# Editing a minibinder against a Knr4/Smi1-like protein

The target was a Knr4/Smi1-like domain-containing protein from Bacilli.

Target sequence: MEERVYYFKSLERPISNLELSEIEKKINVILPEDYKEFLLKVNVGIPKEQYLSFFIDDLNEEVILGTMLGISENKNFSLTDWNSEYQIELPYDSFVFGTEYGGGLFVMIVSGEDRGIYFWDHTFIFDQSSVDSNVYFLADNFTNFIENLYISEP

Starting binder: GEEKKERLSKRLEKLISIILIVMKDPEEVIIFLGRIAKKLNEEEFEEFKKQVRKLMKENSKFSIEEYKKALEKFKDDEDFPEYDELKEILR

Modelled complex:
């Protein structure tokens, strides 16, 4: 993960550990340590000079990472603002952490049997376990998610 | 229901705003607006069109003319079927 952090540029000021703890309270999850490390180093981030992508076999489609959400007064980049909109629809112990340039969202489930990183298509209903759903598993944890992104060109 | 449609509207507003803020040139904006448009049904597209027009007017990073010029680079591009939809929005 350390090398992949350099693929991102920060759009906002660095955050403090206190601010990180306030996020946990507001979105009502305990953040994994690897994700917290990313937030402390980057906060709100976008890829610097390239596009970072995942290929989703079930869609036969490449999805392109947009913005890593964080602490921001700009609602468009804000973890708490995004998550206040989706908390009712999200699984227990989960949150939105990033956007996809085709309109989807990246979601983390932090505990339980379905723990992992997911892509949530543009539909309104999250369903963790169905190929007929708009939800696709990407990685076991945040570190694996970041390390499995690959460089793409438009 | 109606709350879910309101959340979609707010989601589109934020996603469009991110694109308008982050992209370095109008061609990138056109590409990624097209990727969103591709995924929308008819009702969602009408809301998307409304939001794009509003946010481009409020966000003046590039002019409407610059967006129109950028869009014309995709005319007759078989890999960009969203051309006519985006042309309507920028009209």
């Amino acid at each position: 993960m350390e090398e992949r952090v350099y693929y991102f540029k920060s759009l906002e000021r660095p955050i403090s550990n206190l601010e990180l703890s306030e996020i946990e309270k507001k979105i009502n999850v305990i953040l994994p340590e690897d994700y917290k490390e990313f937030l402390l180093k980057v906060n709100v981030g976008i890829p610097k000079e390239q596009y970072l992508s995942f290929f989703i076999d079930d869609l036969n489609e490449e999805v392109i990472l947009g913005t890593m959400l964080g602490i921001s007064e700009n609602k468009n980049f804000s973890l708490t603002d995004w998550n206040s909109e989706y908390q009712i629809e999200l699984p227990y112990d989960s949150f939105v952490f990033g956007t996809e340039y085709g309109g989807g969202l990246f979601v983390m489930i932090v505990s339980g049997e379905d723990r992992g990183i997911y892509f949530w298509d543009h539909t309104f209903i999250f369903d963790q376990s169905s190929v007929d759903s708009n939800v696709y598993f990407l990685a076991d944890n945040f570190t694996n998610f970041i390390e499995n992104l690959y460089i793409s060109e438009p | 229901g109606e709350e879910k449609k309101e959340r979609l509207s707010k989601r589109l507003e934020k996603l469009i705003s991110i694109i308008l803020i982050v992209m370095k040139d109008p061609e990138e904006v056109i590409i990624f607006l097209g990727r969103i448009a591709k995924k929308l049904n008819e009702e969602e597209f009408e809301e998307f069109k409304k939001q794009v027009r509003k946010l481009m007017k409020e966000n003046s990073k590039f002019s409407i003319e610059e967006y129109k010029k950028a869009l014309e680079k995709f005319k007759d591009d078989e890999d960009f079927p969203e051309y006519d939809e985006l042309k309507e929005i920028l009209r």

All structures and binding effects here were computed, not measured, and experiments might not bear them out.

1. I21R+V22L+K39R was predicted to impair binding severely. In binder helix 1, R21 and L22 both stayed against target F77, but L22 no longer met target I46. In helix 2, R39 traded a salt bridge with target E61 for one with E100 and hydrogen-bonded to the target's G102 backbone. Binder L15 also lost target W82. Poorer nonpolar packing may have outweighed the new polar contacts, though no single edit could be blamed. The starting sequence remained the working design.

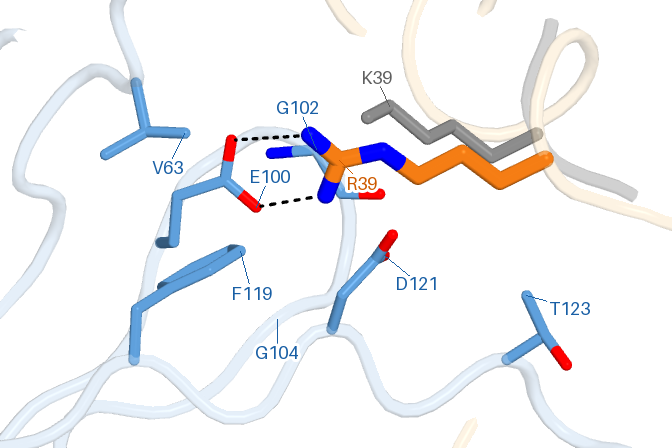
K39R near target E100, G102 and D121, with the old side chain in gray, the new one in orange and target residues in blue. Dashes in these pictures mark polar contacts in a single prediction; the text counts only contacts that most of the models share.

2. L15H raised predicted affinity. In helix 1, leucine had rested against target W82, T99 and G103. Histidine kept W82 and G103, reached F124 in place of T99, and added a hydrogen bond to the G103 backbone. A flat ring with polar nitrogens plausibly suited this mix of aromatic side chains and accessible backbone. Binder R11 also picked up a salt bridge and a backbone hydrogen bond with target E85, so some of the gain may have been indirect. L15H joined the working design.

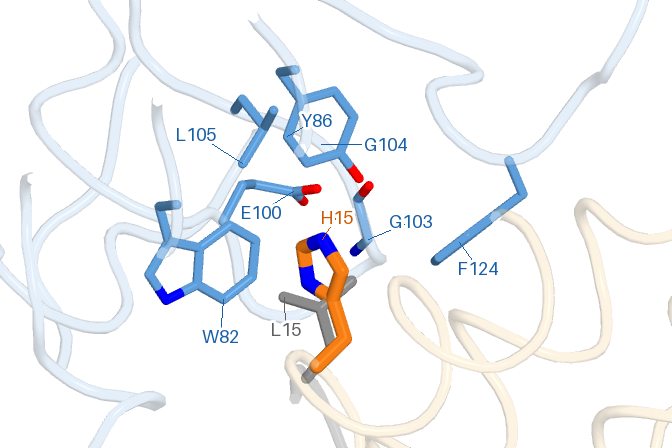
L15H among target W82, G103 and F124.

3. I18H+K39H+E43V ranked worse than the working design. In helix 1, I18 had lain against target N76, W82 and T99, whereas H18 shifted toward F77 and Y101 and hydrogen-bonded to T67. Binder H39 touched target H122 but gave up the lysine's salt bridges, at this stage with E100 and D121. Position 43, in helix 3, had no lasting target contact either way. The lost charge pairing and the shifted packing were both plausible causes.

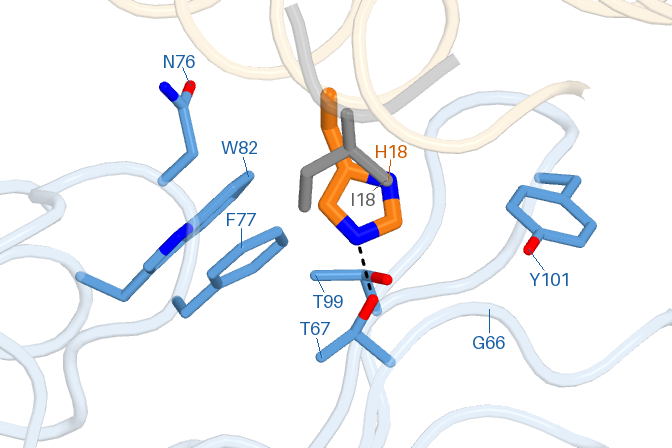
I18H with target T67, F77, W82 and Y101.

4. I31V left predicted binding about where it was. This helix 2 isoleucine had only grazed target P154, and the shorter valine made no steady contact. So marginal a contact apparently contributed little, and I31 stayed.

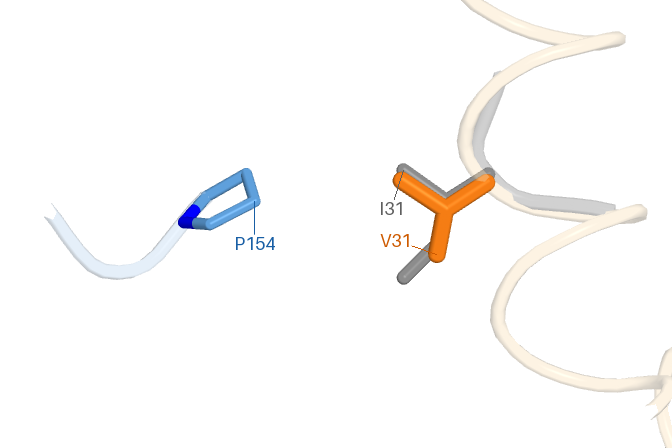
I31V beside target P154.

5. H15T+I31L+E44D was expected to hurt. The small threonine still touched target G103 but lost the hydrogen bond there and the packing against W82 and F124, while binder R11 let go of target E85. Binder L31 settled against target P154, and D44 in helix 3 hydrogen-bonded to the target's I125 backbone, without making up the difference. Given candidate 2, removal of the histidine was the likeliest cause, although threonine was not tested alone.

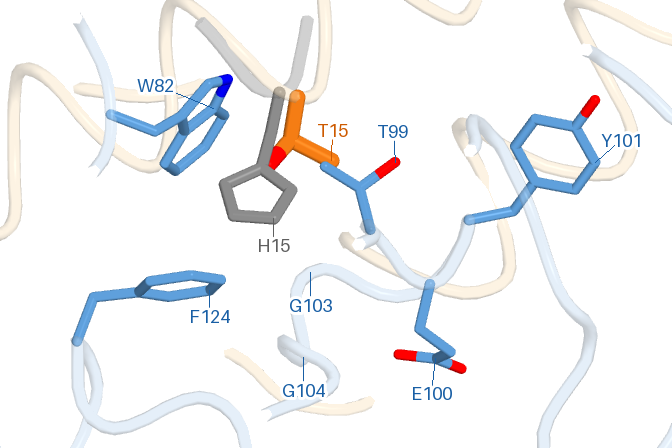
H15T near target W82, G103 and F124.

6. K4I+K5F+K10D ranked about level with the working design and was not kept. Near the start of helix 1, I4 replaced a salt bridge to target D127 with nonpolar contact on F126, while neither residue at position 5 engaged the target. Binder D10 put a negative charge near target E85, and binder E13 gained a salt bridge with target K75. These effects were either small or offsetting.

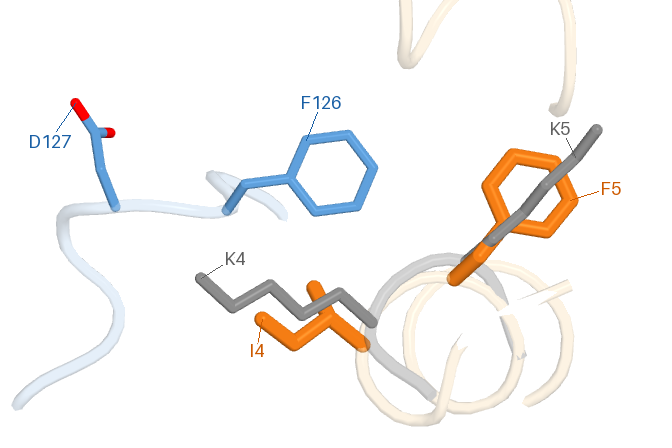
K4I and K5F with target F126 and D127.

7. K14M+I18Q+I36S made little difference to predicted affinity. In helix 1, M14 kept the lysine's packing against target W82 and E85 but lost its hydrogen bond to the K75 backbone. Binder Q18 stayed against target W82 and T99 and added hydrogen bonds to T99 and the N76 backbone. In helix 2, S36 exchanged contact with target G102 and F124 for a hydrogen bond to the Y101 backbone. The new bonds may have balanced the losses, which included binder H15's bond to target G103. The working design was unchanged.

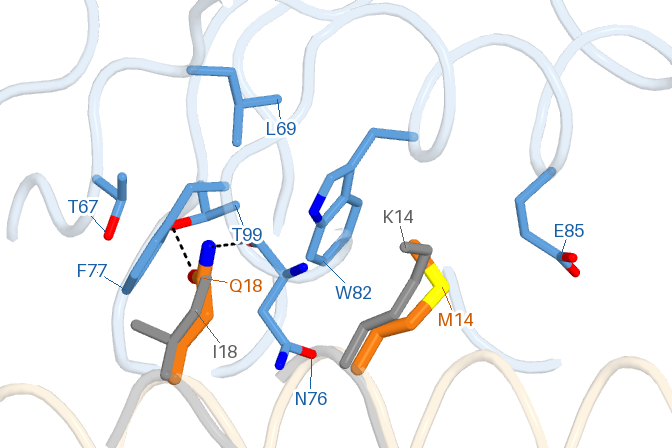
I18Q and K14M among target N76, W82, E85 and T99.

8. With R7Y+L12F+K14V, predicted affinity fell sharply. Along helix 1, Y7 reached target E89 and F126, and F12 lay against target F124 as leucine had. Binder V14 still touched target W82 but could not supply the lysine's hydrogen bond to the K75 backbone, and binder R11 lost its hold on target E85. Candidate 7 had shed the K75 bond without net cost, so likelier causes were the short, branched valine, extra bulk at position 12 or the disturbance of R11.

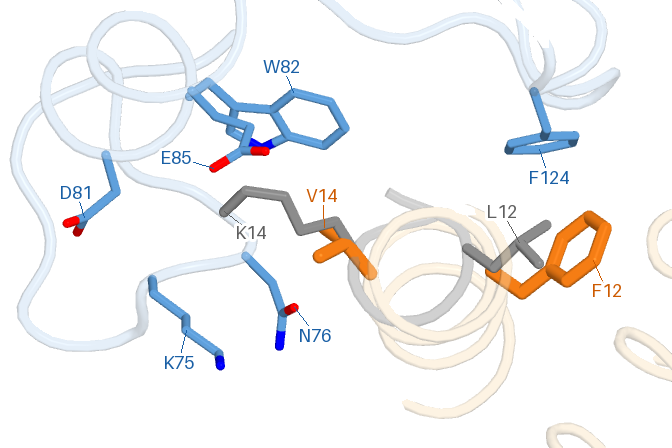
K14V and L12F with target K75, W82, E85 and F124.

9. K4A was predicted to have essentially no effect on binding. Alanine removed the salt bridge to target D127 and made no steady contact of its own. Ion pairs near an interface's edge compete with water and often add little, which may have been the case here.

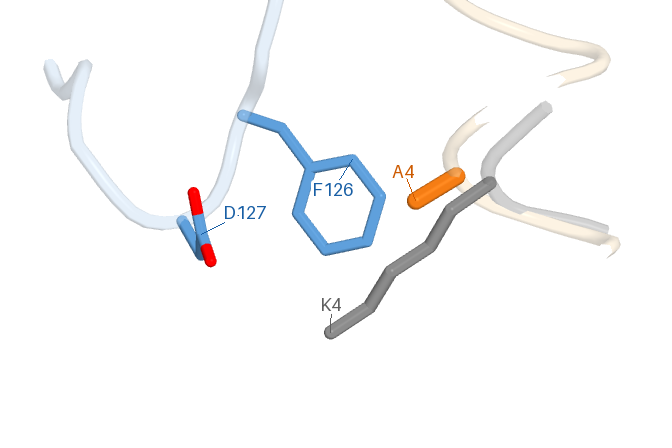
K4A near target F126 and D127.

10. K4I alone was expected neither to help nor to hurt. As in candidate 6, isoleucine leaned on target F126 instead of pairing with D127. Charged, small and nonpolar side chains thus all ranked alike at this position, and the working design kept K4.

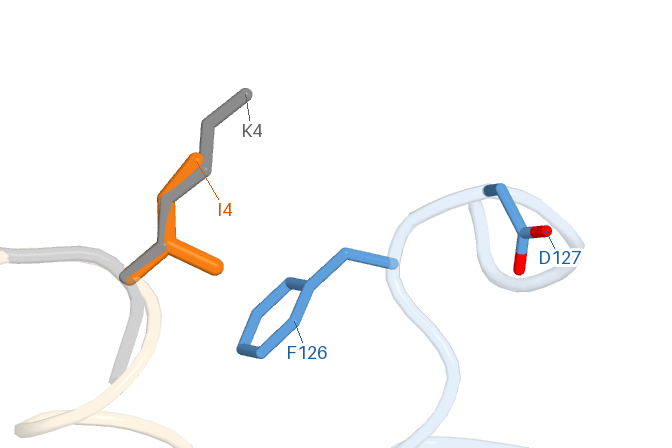
K4I alongside target F126 and D127.

11. R35K+I36R+E44Y ranked far worse. In helix 2, K35 touched target P154 instead of I64, and R36 met target G103 instead of G102 and F124. Binder Y44 rested on target I125. Meanwhile, binder R11 and L12 both lost target F124, and R11 lost its hydrogen bond to the target's T123 backbone. Since serine had been tolerated at position 36 in candidate 7, a long, charged arginine may have disrupted the packing around F124, but that edit was not isolated.

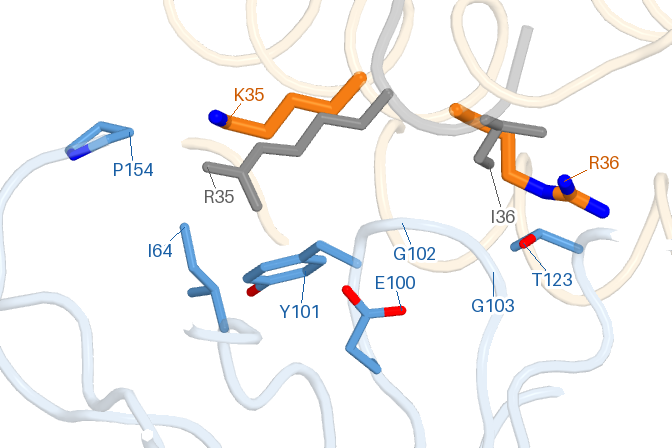
I36R and R35K with target I64, G102, G103 and P154.

12. R7Y by itself left predicted affinity roughly unchanged and was not adopted. Arginine had only brushed target E85 and I88, and tyrosine lay against F126 instead. This suggested that the large drop in candidate 8 came from L12F, K14V or the combination of edits.

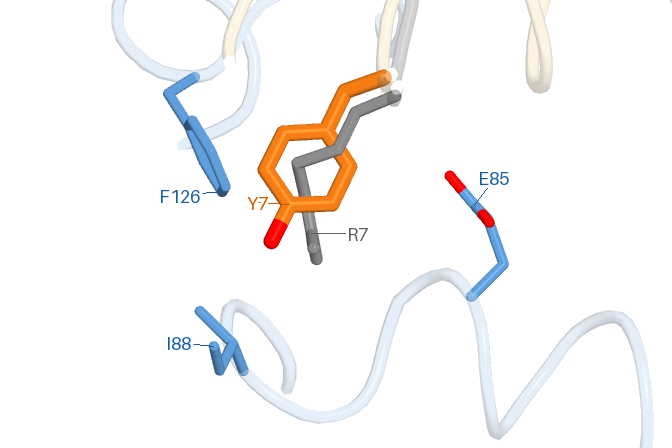
R7Y near target E85, I88 and F126.

13. I18K+V22W+I36V was expected to hurt badly. No reliable binding arrangement emerged, so only the old contacts could guide an explanation. Binder I18 had sat against target N76, W82 and T99, V22 against target I46 and F77, and I36 against target G102 and F124. Burying a charge at position 18, or forcing a large ring into a valine's space, could have kept helix 1 from seating.

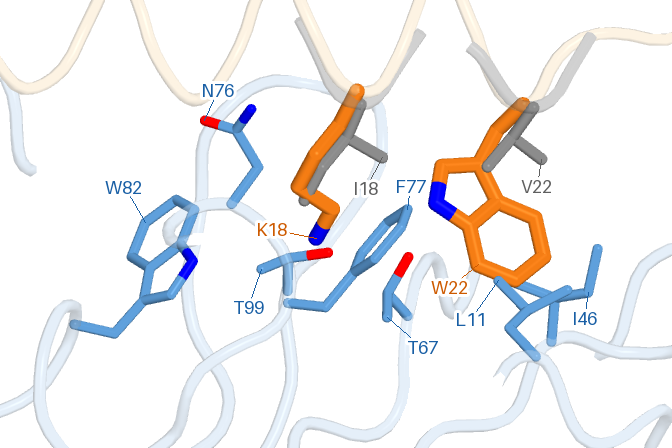
I18K and V22W overlaid on the working design's pose, with target I46, F77, W82 and T99.

14. M23I+F32L+L40V was predicted to improve binding. In the loop after helix 1, I23 kept methionine's contact with target Y101 and added Y51. In helix 2, F32 had spanned target Y51, I64, Y101 and P154, whereas the smaller leucine touched only Y101. V40, in the next loop, stayed on target F124. Binder I19, I31 and E44 gained packing against target Y101, P154 and F124, respectively. More compact side chains may have let their neighbors settle closer, though the credit could not be divided. All three edits entered the working design.

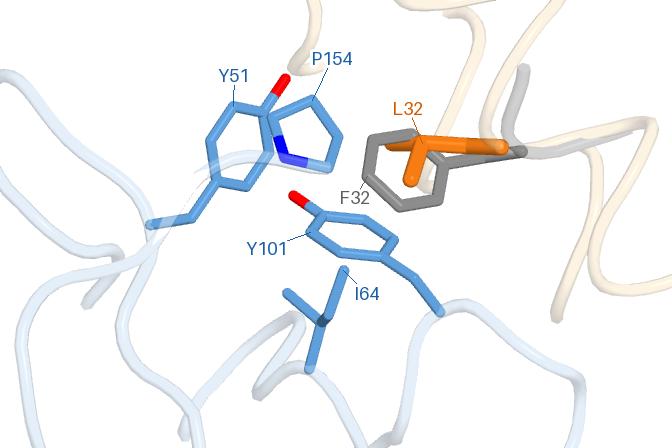
F32L among target Y51, I64, Y101 and P154.

15. I19K made predicted affinity fall steeply. This helix 1 isoleucine had lain against target Y101, and with lysine the binder could no longer be placed with confidence. As a lone edit, it pinned the damage on position 19, probably because a charged group would have had to shed its water in a nonpolar site.

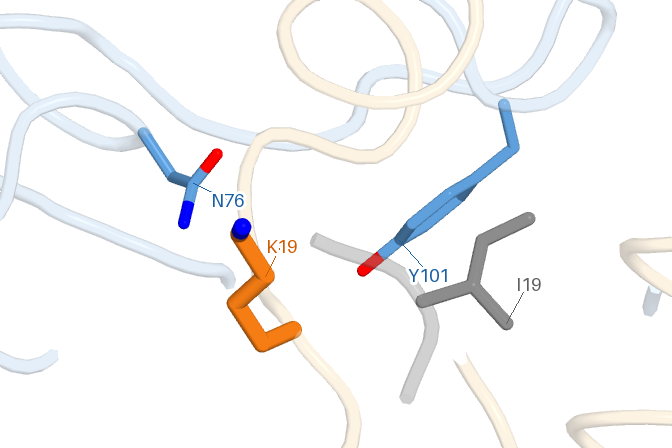
I19K overlaid on the working design's pose, near target N76 and Y101.

16. K4R+E13R+I21E ranked about the same as the working design and was not carried forward. Within helix 1, R4 reproduced the lysine's contacts with target I125 and D127, and R13 lost only a glancing contact with target N76. Binder E21 exchanged packing against target F77 for a hydrogen bond to N74. Position 21 therefore seemed able to take a charge, at least a negative one in this combination.

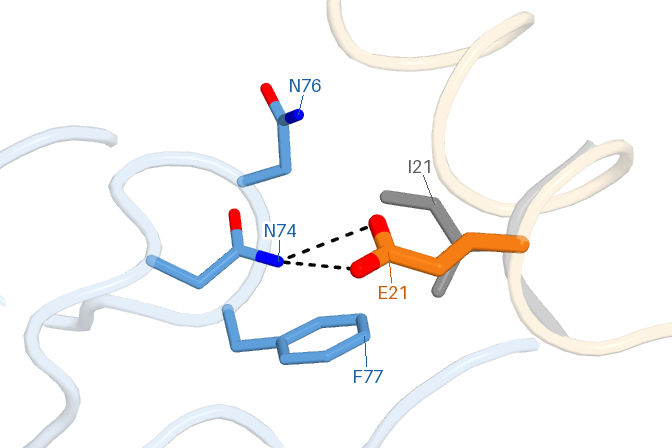
I21E with target N74, N76 and F77.

The best design overall was candidate 14, which carried L15H+M23I+F32L+L40V and ranked far better than the start.

Final sequence: GEEKKERLSKRLEKHISIILIVIKDPEEVIILLGRIAKKVNEEEFEEFKKQVRKLMKENSKFSIEEYKKALEKFKDDEDFPEYDELKEILR

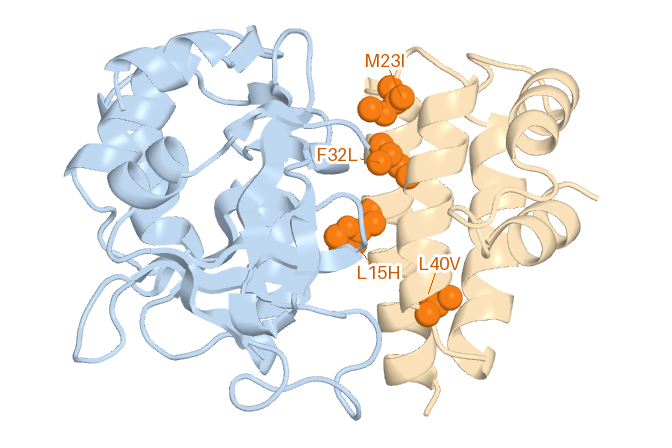
The final complex, with the target in pale blue, the binder in pale orange and side chains that differ from the start as orange spheres.

The predictions favored a binder that covered the target's aromatic residues with modestly sized, mostly nonpolar side chains. Binder I18 and V22 covered the area around target F77, I19, I23 and L32 gathered on target Y101, and L8, L12, I36 and V40 surrounded target F124. At binder position 15, histidine was preferred to leucine, probably because it combined ring packing with a hydrogen bond to the target's backbone. Long, positively charged side chains complemented the target's acidic residues, with binder R11 pairing with E85 and E89, K14 with D81, and K39 with E61 and D121, although none of these was tested alone.

Binder positions 4, 7 and 31 tolerated the single edits tried, and a hydrogen-bonding glutamine at 18 and serine at 36 were accepted in combination. The clearest thing to avoid was lysine at 19. With less certainty, since the edits came in groups, the predictions also disfavored positive charge at 18 or 36, larger side chains at 12 or 22, short branched ones at 14 or 15, and replacing the lysine at 39.